# A nanobody at the helical face of a DUF3253 protein

## The target surface

The nanobody covers a largely helical surface of a bacterial DUF3253 domain-containing protein. The N-terminal helix supplies most of it, with charged residues at one end and uncharged ones further along. Leucines from another helix, a loop and a strand complete a hydrophobic patch beside it.

Target sequence: MSNPRDAILTLLAQRDPGKSICPSEAAKALAPDNWQPEMHRVREAGRALSDEGLIEVTRKGKPVDPHTVKGVIRYRLK

Starting nanobody: QVQLVESGGGLVQAGGSLRLSCAASGSTSNIYLMGWYRQAPGKQRELVAAIFDSGNIDYADSVKGRFTLSRDNAKNTVYLQMNSLKPEDTAVYYCNVLPRRAYWGQGTQVTVSS

Co-folded model of the target and the binder:
Amino acid sequence: MSNPRDAILTLLAQRDPGKSICPSEAAKALAPDNWQPEMHRVREAGRALSDEGLIEVTRKGKPVDPHTVKGVIRYRLK
Amino acid sequence: QVQLVESGGGLVQAGGSLRLSCAASGSTSNIYLMGWYRQAPGKQRELVAAIFDSGNIDYADSVKGRFTLSRDNAKNTVYLQMNSLKPEDTAVYYCNVLPRRAYWGQGTQVTVSS
């Protein structure tokens, strides 16, 4: 697994309907031993998938704007 | 609004081959992922192989070099060619397709005898 978009898609396809993933899960799928540097790439892909209408980005269970949000977020299928 | 038709499972001796197929129909525009997951008794469902809208294909480490995923875009069909099968490959194999939500097939049993 080397593409952050593909990592997000794989994890979301496996989740029960309505469940979310943490961006760090995708980062760990990309680089299990050194995942923190991958977080930037994951967030960039998450913003793109949100712009395409596939996912929503949430904070504390509420949809947020992925281009302006700060703090802890999750991804779920829209 | 997506229907999946799986086929190709069965019983085979170790070292043998099987080819799974999954045909998707219905609202199949904008497919982000098509592929196969498997679940053995007492284990979690795991990715076997998937093809993404990027064109990338990903394989589980345990099947690399033995399994080949391919897609016929004209038929919206993915095939999983499984060669050099081992008893550890015994599982129910599920087709999975992600347009706007995940769709799963009913599963097809693959049993590999020693």

Numbering is sequential along each chain and follows no antibody scheme. All structures and effects on binding are computed rather than measured.

At the start, the binder's CDR1 lies against target L9, CDR2 meets target M1, R5 and D6, and CDR3 reaches target L77. From the framework, Y37 hydrogen-bonds to the backbone of target T10, L47 rests on that threonine, and both Y37 and W104 contact target Q14. Every mutation is in the binder, and each variant is compared with its parent, the best design so far.

## The loops around the hydrophobic patch

For D58I in CDR2 with L98F in CDR3, the predicted result is a large loss of binding. In the parent, D58 lies against target M1 and L98 against target L77, whereas the variant has no reliable bound structure. The phenyl ring may fit poorly in the leucine's place, but the removal of the charge at 58 could also be responsible.

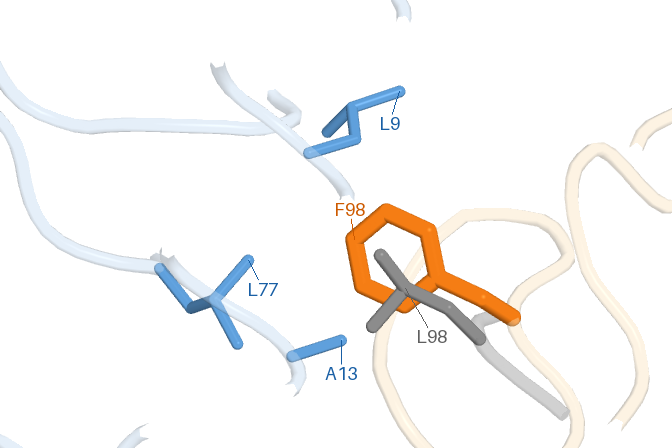
L98F beside target L9, A13 and L77, with the old side chain in gray, the new one in orange and target residues in blue. Here and below, any dashes link polar atoms that lie close in one sampled model; only those that persist from model to model count as bonds in the text.

The binder bearing L33H in CDR1 and R100D in CDR3 is predicted to engage the target far less tightly than the parent. L33 covers target L9, while R100 only grazes target G53 and L54. The variant cannot be placed with confidence. A polar imidazole is plausibly a poor partner for leucine, although its effect cannot be separated from the charge reversal.

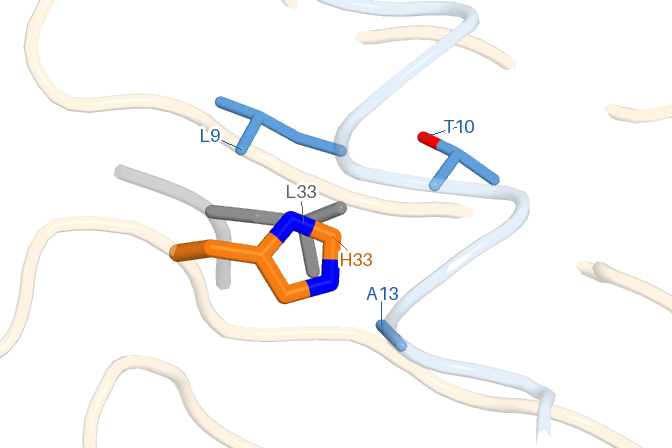
L33H beside target L9, T10 and A13.

For N56S in CDR2 with L98K, the predicted outcome is a large loss of affinity. The parent's N56 hydrogen-bonds to target D6, which a shorter serine might not reach, and lysine brings a charge to the position facing target L77. With no dependable model of this complex, either explanation remains possible.

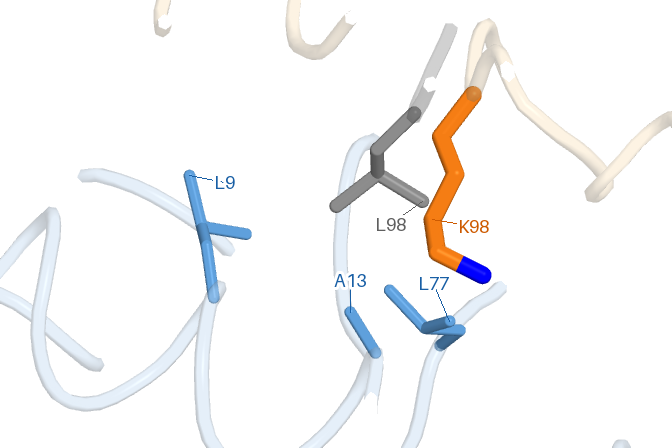
L98K beside target L9, A13 and L77.

Combining D53R in CDR2 with L98I seems to hurt predicted binding severely. D53 forms a salt bridge with target R5, so arginine would replace an attraction with a likely repulsion. Isoleucine keeps position 98 hydrophobic but changes its shape. The bound arrangement is uncertain, and the starting design remains the parent.

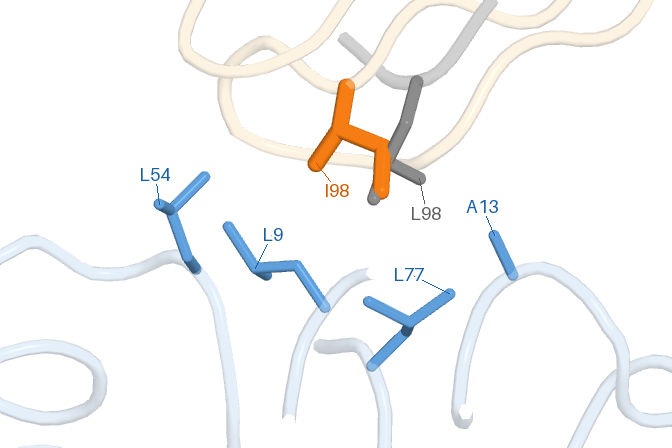
L98I beside target L9, A13, L54 and L77.

## CDR1, CDR3 and the charged end of the helix

Relative to the parent, Y32H in CDR1 with A102S in CDR3 is predicted to favor complex formation. Y32 spans target R5, L9, L49 and L54, and the smaller histidine retains only L54. A102 merely brushes target A13 and L77, whereas serine sits against A13 and hydrogen-bonds to its backbone. Elsewhere, binder D58 gains a hydrogen bond to the backbone of target M1 and binder L98 reaches target L9, while binder F52 leaves L9 and S54 loses its hydrogen bond to target D6. The serine hydroxyl is an attractive explanation, but neither mutation is isolated. Both are carried forward.

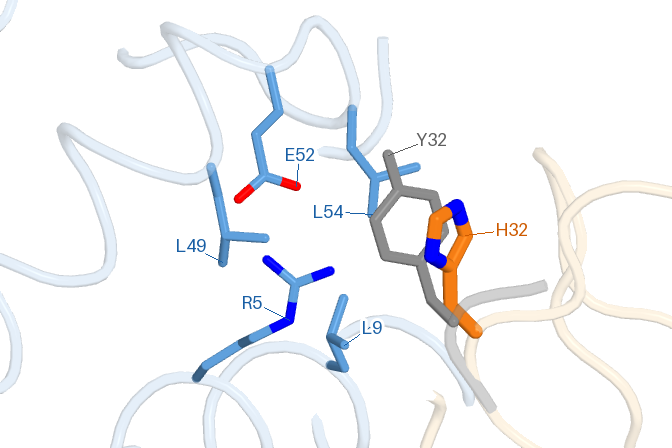
Y32H beside target R5, L9, L49, E52 and L54.

The computed verdict on P99K, in CDR3, is a gain in binding. Lysine, like proline, hardly reaches target L54, so direct contacts do not explain the result. The neighboring binder L98 now also meets target A13, which suggests that releasing proline's backbone constraint may let the loop settle differently. K99 is retained.

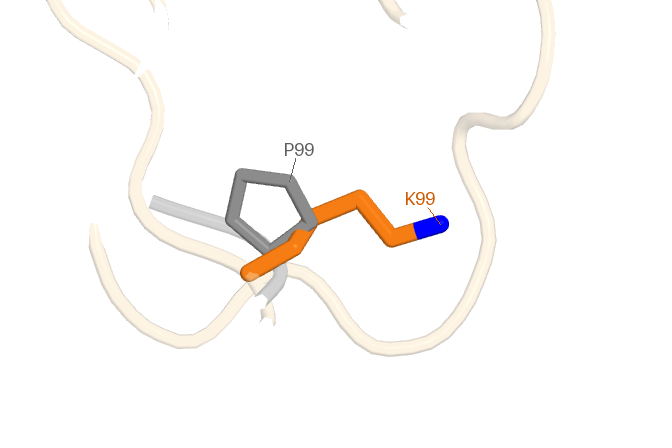
P99K, with no target residue near enough to be drawn.

With D53S, the binder is expected to hold the target less tightly than the parent does. The salt bridge to target R5 disappears, and serine finds no lasting contact. Binder L33 and F52 gain contact with target T10, but binder D58 loses its hydrogen bond to target M1 and approaches the like-charged target D6. The missing charge pair probably contributes to the loss, and D53 stays.

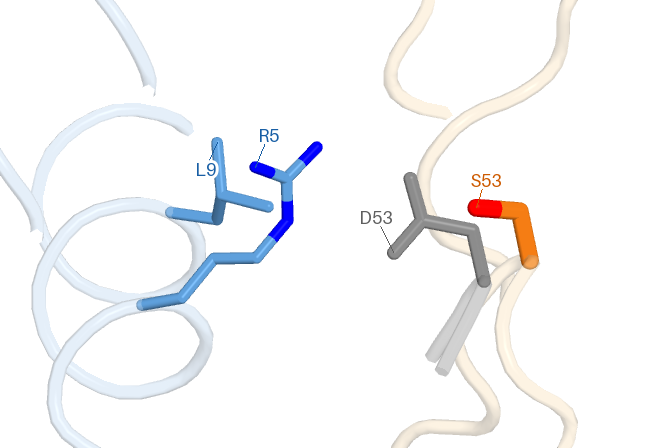
D53S beside target R5 and L9.

For H32Y with M34R, both in CDR1, the predicted outcome is a gain of affinity. The restored tyrosine covers target L9 as well as L54, as suits a larger ring on a leucine patch. Neither methionine nor arginine at 34 makes a persistent contact, although an indirect contribution remains possible. Exchanges at 32 have now accompanied gains in both directions, so these paired mutations cannot rank tyrosine against histidine. This variant becomes the parent.

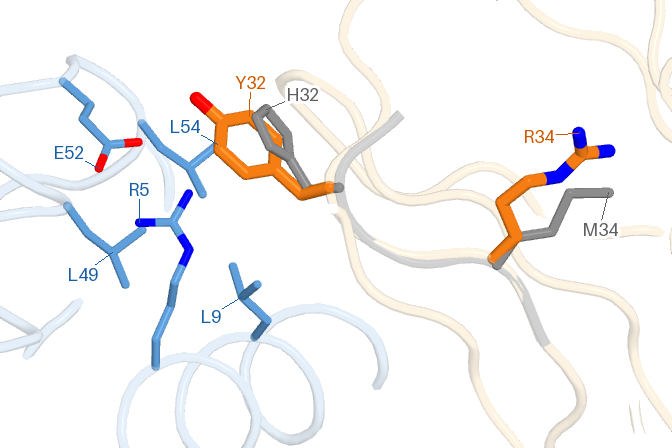
H32Y and M34R, with target R5, L9, L49, E52 and L54.

The reversion K99P seems to hurt modelled binding greatly. K99 only skims target L54, yet with proline no convincing complex emerges. This agrees with the earlier result at 99 and may reflect loop conformation or charge. The starting design does adopt a bound pose with proline, so the severity may depend on the other mutations now present. Lysine is kept.

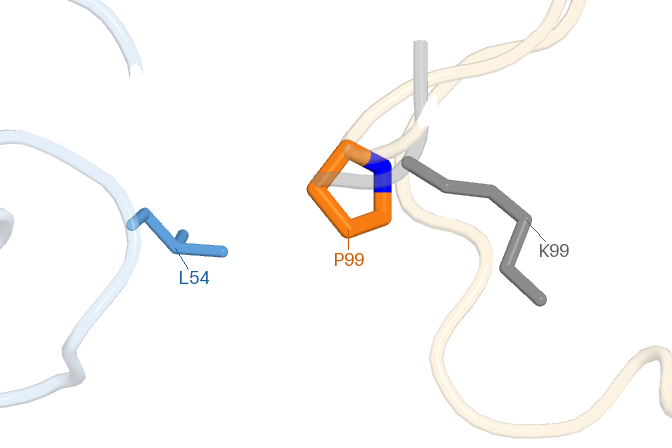
K99P beside target L54.

Relative to the parent, L98I alone is predicted to strongly disfavor complex formation. Leucine contacts target L9, A13 and L77, and isoleucine keeps the first two but trades L77 for L54. The hydrogen bonds from binder D58 and S102 to the target backbone are lost, as is the contact of binder W104 with target Q14. New contacts from binder Y32 to target L49 and E52, and from binder Y37 to target A13, do not compensate. Branching nearer the backbone apparently shifts the wider interface, and L98 stays.

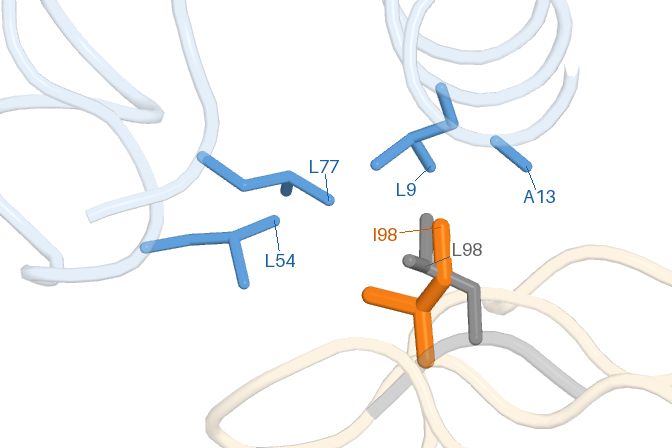
L98I with target L9, A13, L54 and L77.

## Along the N-terminal helix

For F52R in CDR2 with S102V, the prediction is a large loss of binding. In the parent, F52 lies across target D6 and L9, and S102 bonds to the backbone of target A13. Arginine might pair with D6, but it gives up the aromatic ring, while valine has no hydroxyl to offer. The variant's placement is unreliable, and neither mutation is kept.

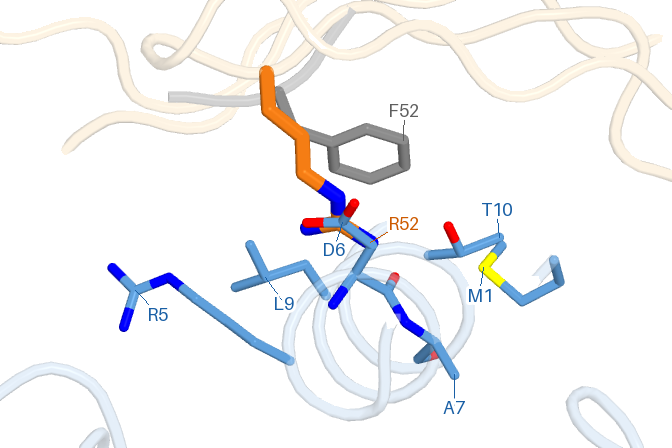
F52R, laid onto the parent's pose, beside target M1, R5, D6, A7, L9 and T10.

The binder bearing S54N in CDR2 and S102F is predicted to engage the target much less tightly than the parent. Position 54 remains marginal, with asparagine just brushing target N3 and D6. F102 lies against target A13 and L77 but cannot make serine's hydrogen bond, and binder L33 and F52 both lose target L9. Added bulk at 102 may disturb packing further along the helix, though its effect is not isolated. The parent stands.

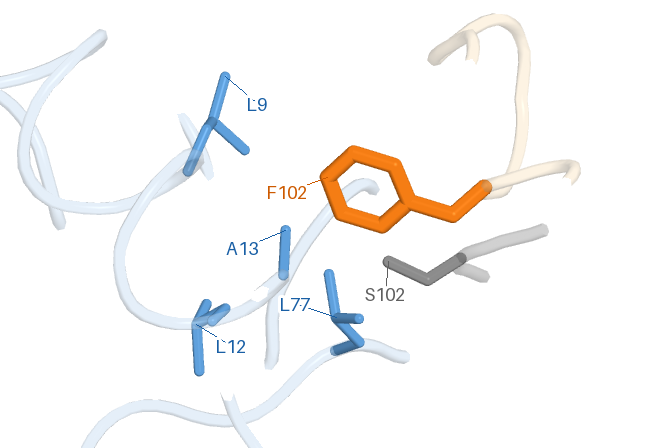
S102F beside target L9, L12, A13 and L77.

For D53W with S102V, the computed outcome is a large drop in affinity. Tryptophan gives up the salt bridge to target R5 without finding a stable partner. Valine still touches target A13 but lacks the backbone hydrogen bond, and although binder N96 now forms one, binder L98 loses contact with A13. Replacing either polar group could account for the drop, and both are kept as they were.

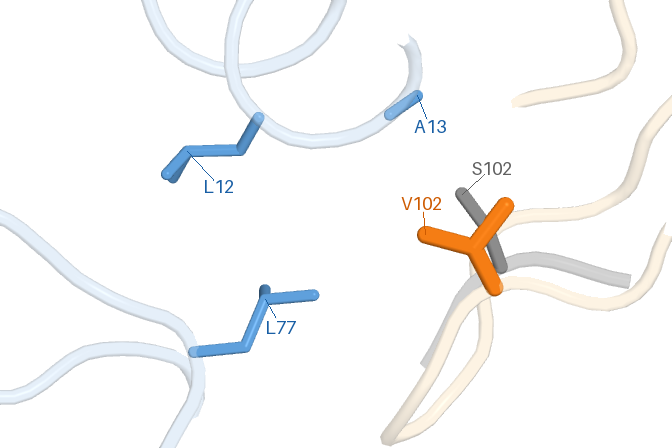
S102V beside target L12, A13 and L77.

S54Y seems to hurt predicted binding. Serine scarcely meets target D6, whereas tyrosine rests against it and hydrogen-bonds to both D6 and N3. However, binder Y32 loses target L9, and binder D58 exchanges its hydrogen bond to target M1 for proximity to the negative D6. The local gains appear to be outweighed by changes elsewhere, so S54 remains.

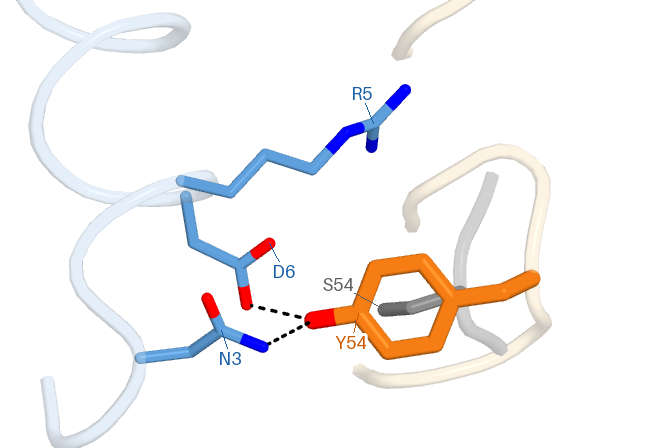
S54Y beside target N3, R5 and D6.

Relative to the parent, L33P is expected to strongly disfavor complex formation. Leucine supplies a hydrophobic contact with target L9, and the proline variant yields no trustworthy pose. Proline has less reach and restricts the backbone, so it may both remove this contact and distort CDR1. L33 is retained.

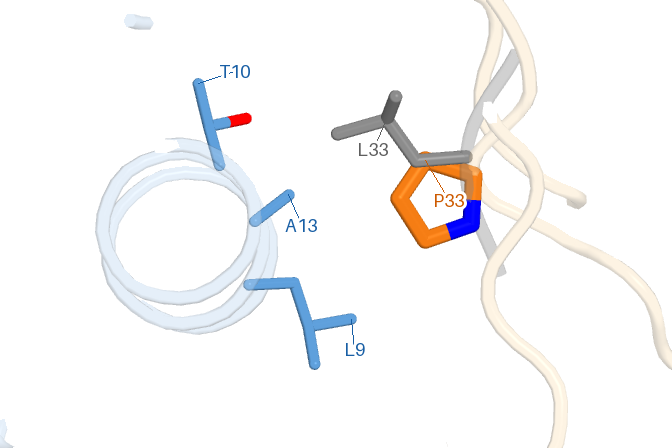
L33P beside target L9, T10 and A13.

The computed verdict on Y32W is a loss of binding. Tryptophan keeps target L54 and reaches target R5 and E52, but no longer covers L9. Binder D58 also loses its hydrogen bond to target M1. The larger ring seems to sit toward the charged rim at the expense of the leucine patch, and tyrosine stays.

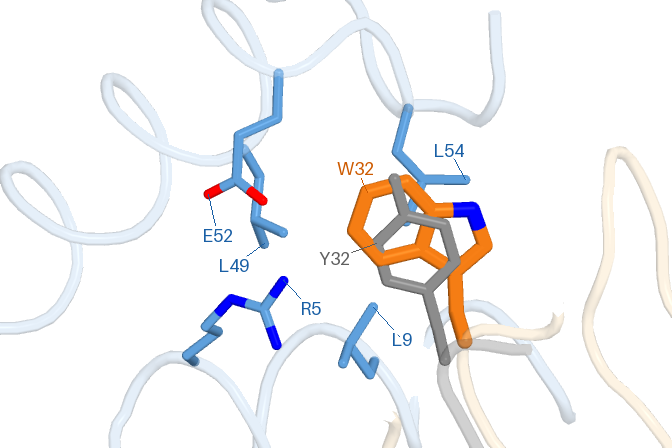
Y32W beside target R5, L9, L49, E52 and L54.

## The interface as a whole

The best design carries M34R, P99K and A102S, and is predicted to bind far better than the starting nanobody, with a confidently modelled interface.

Final sequence: QVQLVESGGGLVQAGGSLRLSCAASGSTSNIYLRGWYRQAPGKQRELVAAIFDSGNIDYADSVKGRFTLSRDNAKNTVYLQMNSLKPEDTAVYYCNVLKRRSYWGQGTQVTVSS

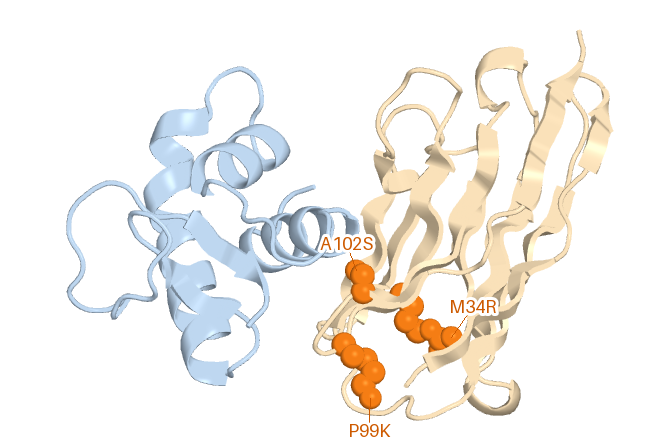
The final complex, with the target in pale blue, the binder in pale orange and side chains that differ from the start as orange spheres.

The predictions favor a binder that covers target L9 with closely fitting nonpolar and aromatic side chains, here Y32, L33, F52 and L98. The evidence is clearest for leucine at 98, which also spans target A13 and L77 and which even its isomer fails to replace. Framework Y37, L47 and W104 extend the interface over target T10 and Q14, although their importance is untested.

Around this core, the favored design places a negative charge at binder 53 opposite target R5, and lysine rather than proline at 99. A small hydroxyl at 102 bonds to the backbone of target A13, while binder N56 and D58 bond to target D6 and the M1 backbone. Support for these last three, as for binder R34, comes only from paired mutations. The predictions argue against proline at 33 or 99, isoleucine at 98, removal of the charge at 53, and the bulk of tryptophan at 32 or tyrosine at 54, even where that bulk creates new contacts.